# Fitting a minibinder to a ScaI family endonuclease

How can a small protein cover a patch of nonpolar and aromatic side chains while also satisfying the amides and charges around it? That is the problem posed by this site on a ScaI family restriction endonuclease from Acinetobacter.

Target sequence: MSPYFNKPVCEWQNITDNLISQHPLTLQNIHDAVFRAWNNVWTTVIGGQNGYRLIDASPLPPAQVIGYLLEMLVAQEINLTDSRFIWGQGSQKDIHCVPDDSFSIEMKTSGQLGYKIFGNRSYGQTGVTGKKDKSGFYITVNYYDTTITLIRFGWIDSSDWTSQTASTGQAATLSNEAYAHKLKTIHGLYMLKAPVQIVSGIGPSLIPELHQLGIFTIEDLFNKQSQLNTKKLINAHLKAYELYGYLLQP

Starting binder: MTEKQAKVILYLLYVSSILKGKNPTQEEMNQVEEVILQYMDENPDSDDWEKDYEEIAKRVLERLK

The two are predicted to dock like this:
Amino acid sequence: MSPYFNKPVCEWQNITDNLISQHPLTLQNIHDAVFRAWNNVWTTVIGGQNGYRLIDASPLPPAQVIGYLLEMLVAQEINLTDSRFIWGQGSQKDIHCVPDDSFSIEMKTSGQLGYKIFGNRSYGQTGVTGKKDKSGFYITVNYYDTTITLIRFGWIDSSDWTSQTASTGQAATLSNEAYAHKLKTIHGLYMLKAPVQIVSGIGPSLIPELHQLGIFTIEDLFNKQSQLNTKKLINAHLKAYELYGYLLQP
Amino acid sequence: MTEKQAKVILYLLYVSSILKGKNPTQEEMNQVEEVILQYMDENPDSDDWEKDYEEIAKRVLERLK
């Protein structure tokens, strides 16, 4: 049964907060597990000690590979913290809670810049008899190149997945209301390490100018505020501050 | 064939490519994923790992030709 059933959208955030508060894992637990796992993804070497290092790959590994590794390694890190959670087998979710499957967690990882996550076309098949139920707790991770930009935790209904007319791999994404109210951002200084391009209003023409000033990340943009001497650069800083400035407060 | 088996096959095909000195692009792996998903649609009850892998690998080679 959906915890959001017959509830108006204005109540959804409180429902999400309550679901998270009742989960055995804290947001800090998830944050730390994801970052320990992320470090292990990028220290992976195919073929042993002198083999092919993923961090050195050109092009960098595709998101399907990164996501598979991250899912397994997050489950392993969480298991070290709380032995009730294991790497899921067969029909189990990615992170399976042995005593209570209602606390099991699916993971979704996207290498696209921004906030969206994607599923294959089975995710867009809500209510189809015989199809696996996609409802439950989710950890979502967005990254760009080798940098995590956004980690979220929440509870998603199967019906929150909406079909897209994508040619490959990205057949479903979440509704806007689910992104806004059913996924709680795990806040942290890591978000300031995101590439400056993630900020709405910083377009492709401004990026070379920012890079020439040594500004590659949101953090760089804040640290080099005094070097921003055009209307476009000042506006870029204002937009970044509106979205991320709260992270600068102790 | 299950979604978990599909993820494993995708990862194994990536590793196999790396060991052969190839480095697939994101676009190529998107096409690999589509081949796997199409195979899953055609064979929802398959549990013959070796047959599934061999057929998927064959289709991937043809798609990326």

The binder meets the site with two helices and the loop between them. Each variant is built on the current lead, the best design so far, and compared with it. All structures and effects here are predicted by models, and none has been checked by experiment.

## 1. K4->Y/Y11->V/D41->Y

What happens when two charged residues become tyrosines and a tyrosine in helix 1 shrinks to valine?

Prediction: The effect is negative. Binder Y11 lies against target V65, Y68 and L69, whereas valine reaches only Y68. Binder Y4 adds contact with target W87, but Y41 gives up a salt bridge to target R121. The losses probably outweigh the gains.

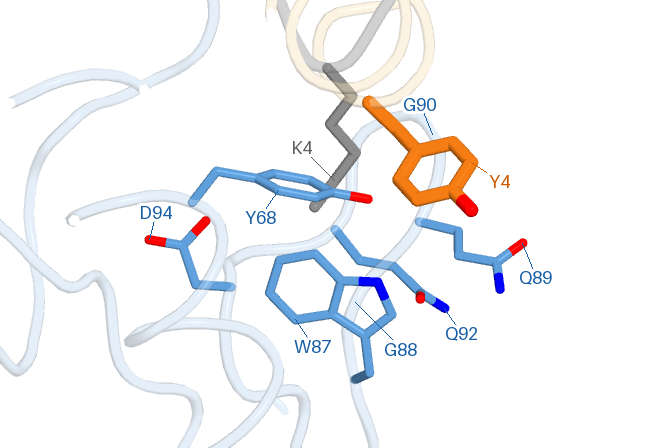
K4->Y near target W87 and Q89, with the old side chain gray, the new one orange and target residues blue. Only one of the repeated predictions is pictured each time, with dashes for its possible hydrogen bonds; a bond that most other predictions lack is treated as absent in the text.

## 2. Q26->H/N30->R

Can histidine and arginine replace two amides in helix 2?

Prediction: The effect is strongly negative. Binder Q26 and N30 both hydrogen-bond to target Q64, and Q26 also bonds to the backbone of target A63. The variant has no reliable placement, perhaps because bulkier groups cannot reproduce that geometry.

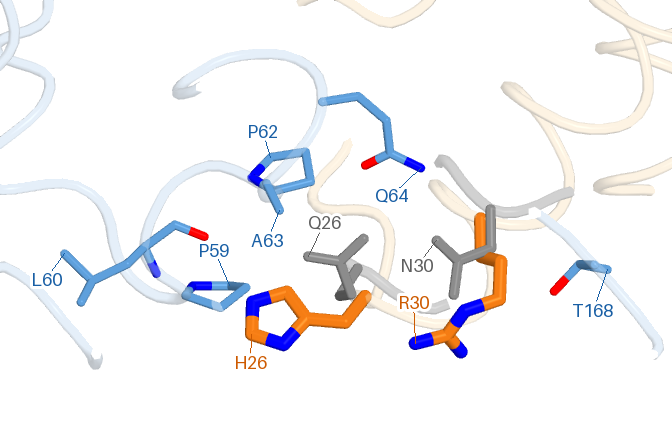
Q26->H/N30->R overlaid on the earlier pose, near target P62, A63 and Q64.

## 3. Y11->W/M29->L

How does a larger ring in helix 1 fare alongside a leucine in helix 2?

Prediction: This pair has a large negative effect. In the lead, binder Y11 covers target V65, Y68 and L69, and binder M29 rests on target P62. The variant's position is uncertain. Tryptophan may be too bulky, though leucine could also be responsible.

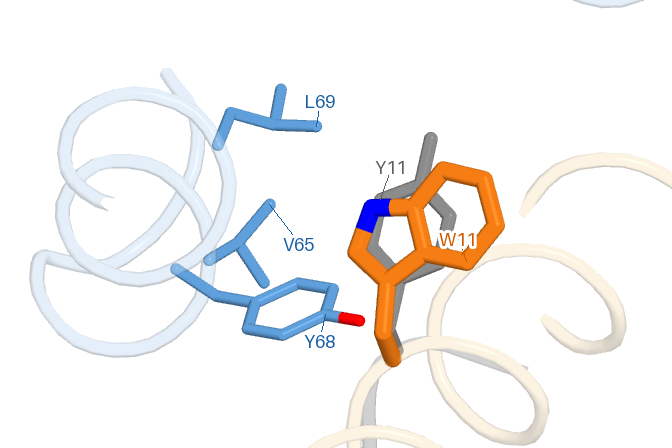
Y11->W beside target V65, Y68 and L69.

## 4. Y11->F/V15->R

What if that tyrosine loses its hydroxyl and a nearby valine becomes arginine?

Prediction: The effect is positive, and this variant becomes the current lead. Binder F11 keeps the contacts with target V65, Y68 and L69, a largely nonpolar surface that plausibly suits a plain ring. Binder R15 only grazes target I46, where valine packed, but binder Y14 now reaches that residue. Neither substitution can be credited alone.

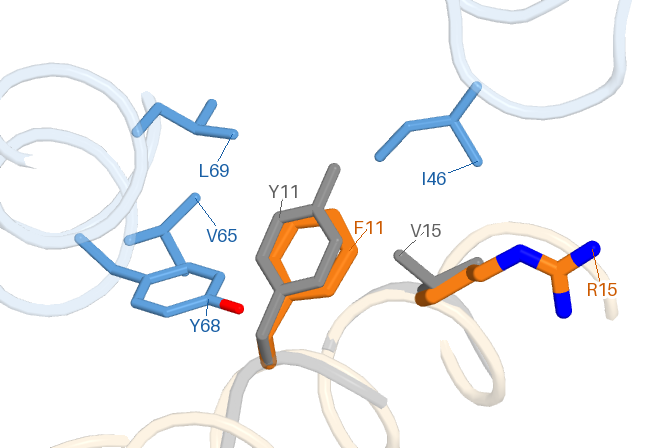
Y11->F/V15->R with target I46, V65, Y68 and L69.

## 5. E3->G/K7->N/L10->Q

Can helix 1 trade two charges and a leucine for glycine and two amides?

Prediction: A strongly negative effect follows. In the lead, binder E3 forms a salt bridge with target K134, binder K7 pairs with target E71 and D94, and binder L10 touches target Q64. Neutral replacements cannot make salt bridges, which may be why no dependable complex emerges.

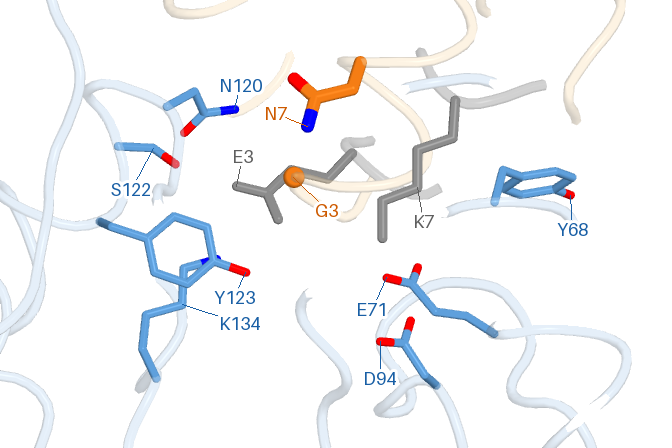
E3->G/K7->N near target Y68, E71, D94 and K134.

## 6. Y14->I/T25->M/E34->W

What comes of nonpolar substitutions in both helices and the loop?

Prediction: The effect is sharply negative, leaving the binding mode unresolved. Binder Y14 had spanned target I46, P62 and V65, and binder E34 had paired with target R121, while binder T25 hardly met the target. Isoleucine may cover too little of the surface under the ring.

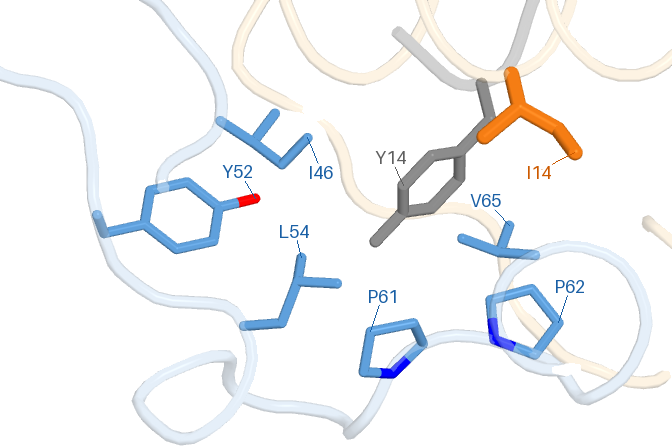
Y14->I among target I46, P61, P62 and V65.

## 7. I18->V/N30->D/E34->V

Suppose helix 1 loses a methyl group while helix 2 gains one acid and loses another?

Prediction: Together they have a positive effect and are carried forward. Binder V18 still meets target I46 and Y52, and binder D30 retains the hydrogen bond to target Q64. Binder D30 and V34 both settle against target T168, and binder L37 gains target G169. This added packing may repay the loss of the salt bridge from binder E34 to target R121.

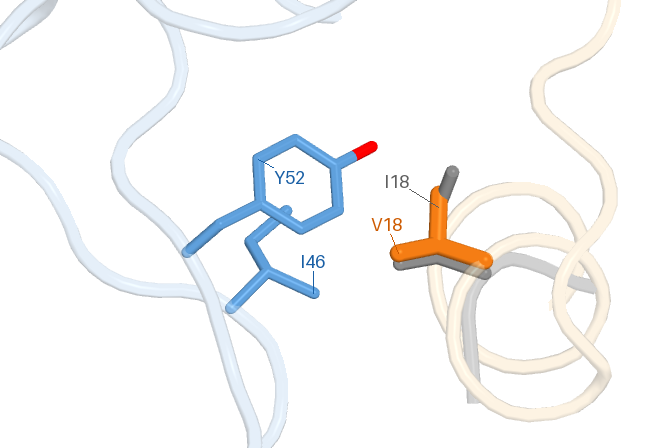
I18->V beside target I46 and Y52.

## 8. L10->F/D30->E

Is there room for a ring in helix 1 and a longer acid in helix 2?

Prediction: The effect is strongly negative. Binder L10 and D30 both contact target Q64 in the lead, and their replacements cannot be placed with confidence. Enlarging both may crowd that glutamine.

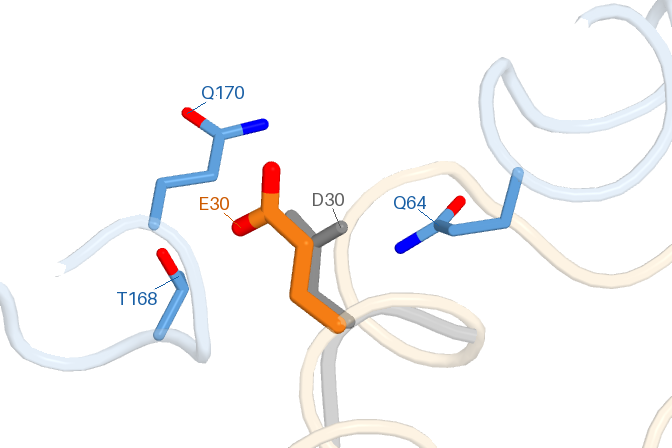
D30->E overlaid on the earlier pose, near target Q64, T168 and Q170.

## 9. V8->A/V18->P/Q38->E

How do alanine and proline in helix 1 combine with a glutamate in helix 2?

Prediction: Their effect is negative. Binder A8 only brushes target Y68, P18 loses the valine's hold on target I46 and Y52, and binder E38 makes no lasting contact. Proline, lacking a backbone NH, may also disturb this late part of helix 1.

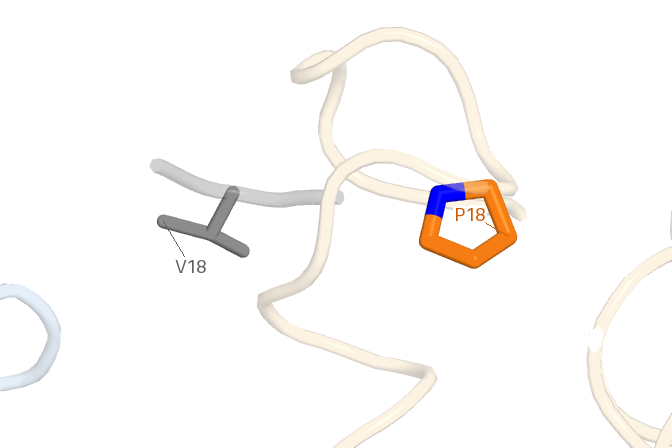
V18->P with the old binder overlaid on the new pose and no target residue close enough to draw.

## 10. E3->D/K4->H/E33->V

What if three long, charged side chains become more compact?

Prediction: The result is a large negative effect, with no trustworthy arrangement. In the lead, binder E3 reaches target N120 and K134, binder K4 pairs with target D94, and binder E33 hydrogen-bonds to target Q64. Aspartate is shorter, histidine mostly neutral and valine nonpolar, so each could weaken a polar link.

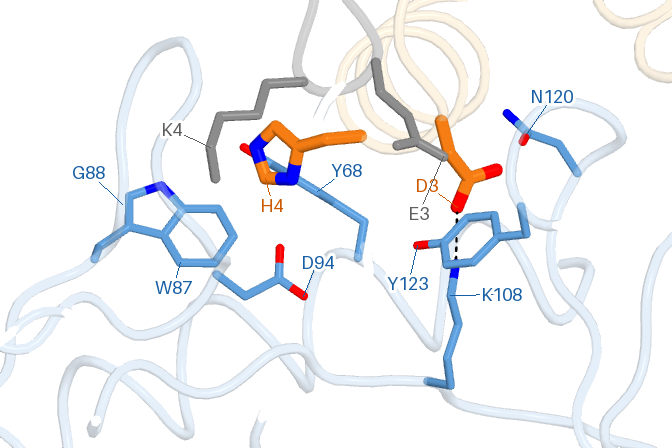
E3->D/K4->H near target D94, K108, N120 and Y123.

## 11. L10->A/Y14->I

Can two side chains a turn apart in helix 1 be made smaller?

Prediction: The effect is strongly negative. Binder L10 had rested on target Q64, and binder Y14 on target I46, P61, P62 and V65. Both variants containing Y14->I lack a reliable placement, which suggests that the ring matters, although neither isolates it.

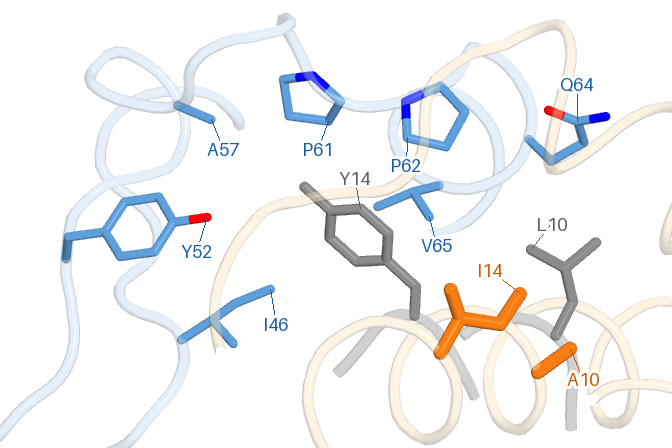
L10->A/Y14->I overlaid on the earlier pose, with target I46, P62, Q64 and V65.

## 12. E3->K/K7->M/L10->R

What does rearranging the charges along helix 1 do?

Prediction: It has a heavily negative effect, and the new contacts are uncertain. Binder K3 puts a positive charge where glutamate paired with target K134, and binder M7 cannot form salt bridges with target E71 and D94. Charge mismatch is a likely cause, though arginine beside target Q64 may contribute.

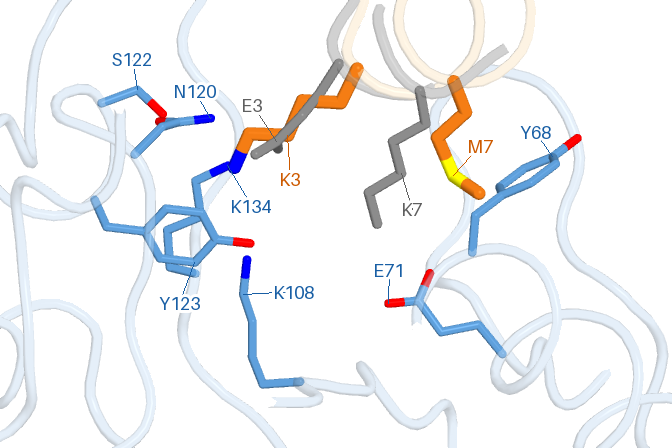
E3->K/K7->M overlaid on the earlier pose, near target E71, K108 and K134.

## 13. V18->I/M40->N

What if isoleucine returns to helix 1 while a methionine in helix 2 becomes asparagine?

Prediction: The effect is strongly negative, with no convincing complex. The contacts do not explain this: isoleucine previously fitted against target I46 and Y52, and binder M40 had no stable target partner. Asparagine might destabilize the binder's own helix.

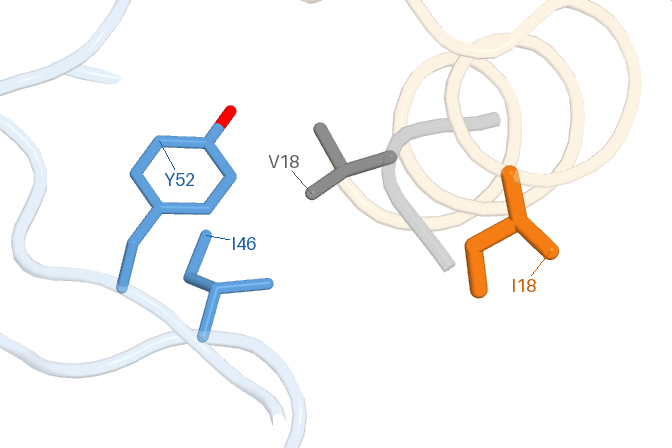
V18->I overlaid on the earlier pose, beside target I46 and Y52.

## 14. E3->W/V18->W/Q31->N

Will helix 1 take a tryptophan near each end, with a shorter amide in helix 2?

Prediction: A large negative effect results, and the binder's position becomes unclear. Binder W3 removes the charge that paired with target K134, and W18 may overfill the space by target I46 and Y52. Binder Q31 had only skimmed target S167.

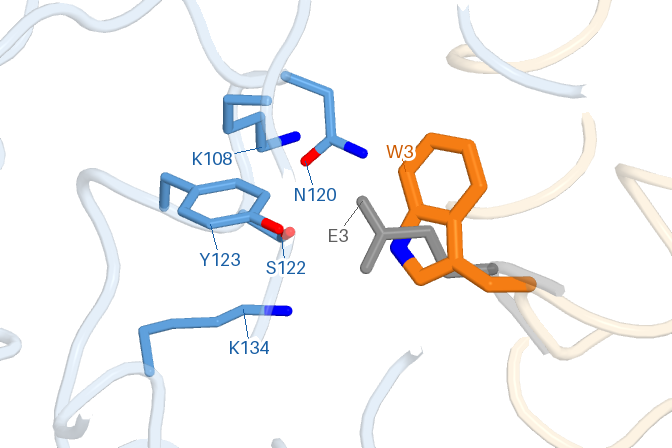
E3->W overlaid on the earlier pose, near target K108, Y123 and K134.

## 15. E3->H/F11->Y/Q26->H

How do two histidines fare alongside a restored tyrosine?

Prediction: The effect is strongly negative, with no well-defined docking. Tyrosine occupied binder position 11 at the start, so the histidines are likelier causes. They replace the binder's salt bridge partner for target K134 and an amide that bonded to target A63 and Q64.

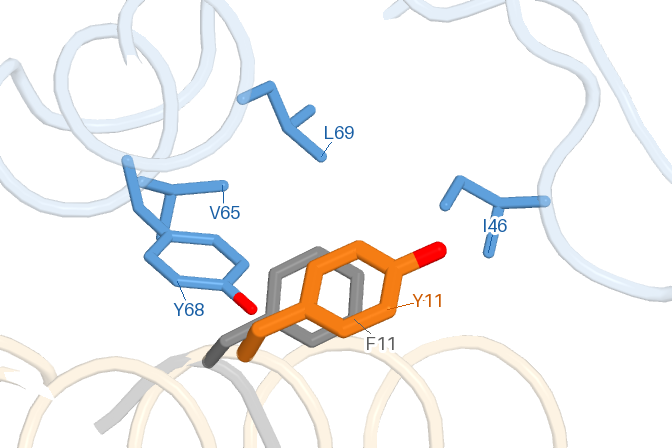
F11->Y with target I46, V65, Y68 and L69.

## 16. V8->P/I36->V/Q38->E

What follows from a proline in helix 1, with valine and glutamate in helix 2?

Prediction: The effect is positive, and all three join the current lead. Binder P8 keeps the packing on target Y68, while binder V36 and E38 make no persistent target contact. Binder E3 switches its salt bridge from target K134 to K108 and gains a hydrogen bond to target Y123, as binder L10 leaves target Q64. Proline may reposition the start of the helix, but its role is not isolated.

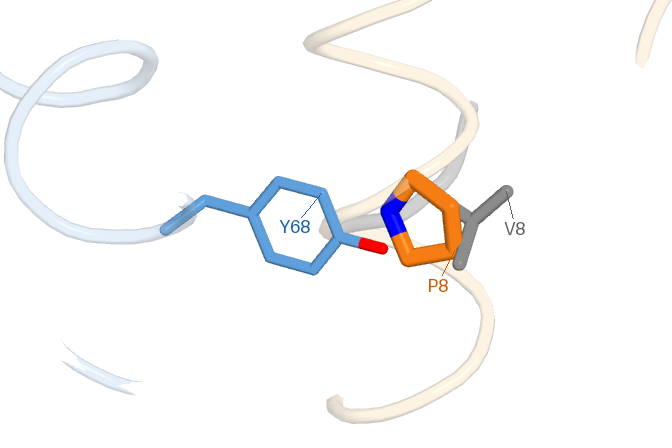
V8->P beside target Y68.

## 17. V18->I/N23->R/D41->N

Does an arginine in the loop work with isoleucine in helix 1 and a neutralized acid in helix 2?

Prediction: The net effect is negative. Binder R23 leans on target Y52 but loses asparagine's hydrogen bonds to that residue and the backbone of target S58. Binder N41 forfeits the salt bridge to target R121. New contacts, including binder I18 with target G47, apparently do not compensate.

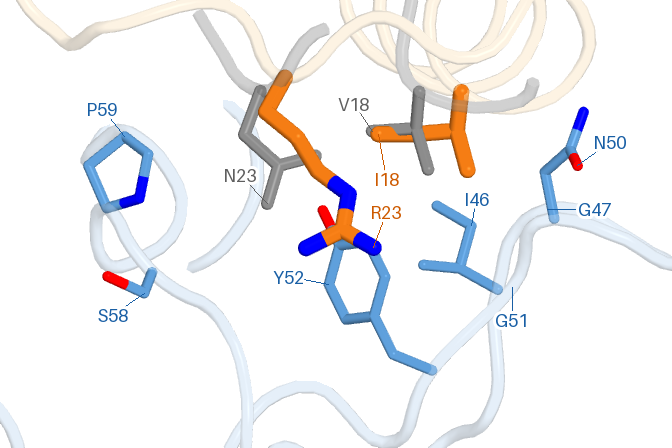
V18->I/N23->R near target G47, Y52 and S58.

## What this target asks of a binder

The best design is variant 16, which also carries the substitutions of variants 4 and 7. Relative to the start, the predicted effect is strongly positive, and the interface is modelled with confidence.

Final binder: MTEKQAKPILFLLYRSSVLKGKNPTQEEMDQVEVVVLEYMDENPDSDDWEKDYEEIAKRVLERLK

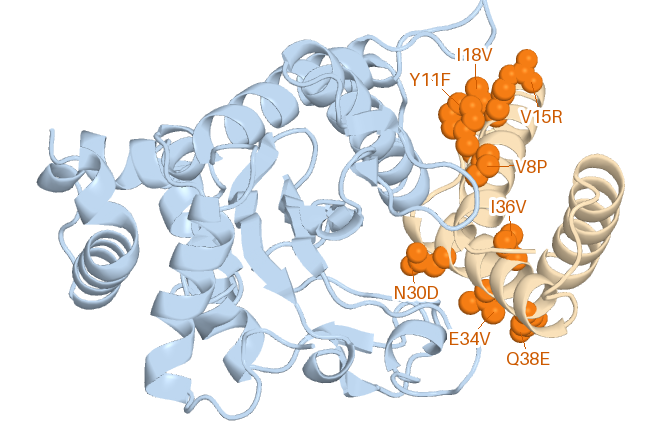
The final complex, with the target pale blue, the binder pale orange and side chains that differ from the start as orange spheres.

The predictions favor aromatic rings at binder positions 11 and 14, with phenylalanine over target V65, Y68 and L69 and tyrosine over target I46, P61 and P62. Compact nonpolar residues flank them: binder P8 on target Y68 and binder V18 on target Y52. In helix 2, V34 and L37 cover target T168 and G169.

Around this packing, they favor polar groups of matching length and charge. Binder Q26, D30 and E33 hydrogen-bond to target Q64, and binder N23 to target Y52 and S58. The binder's acids E3 and D41 face target K108 and R121, while its lysines K4 and K7 face target D94 and E71.

Because substitutions always came in groups, the cautions are inferences. The predictions disfavor shrinking either ring, adding bulk around target Q64, removing the charges early in helix 1, and placing tryptophan or proline at binder position 18.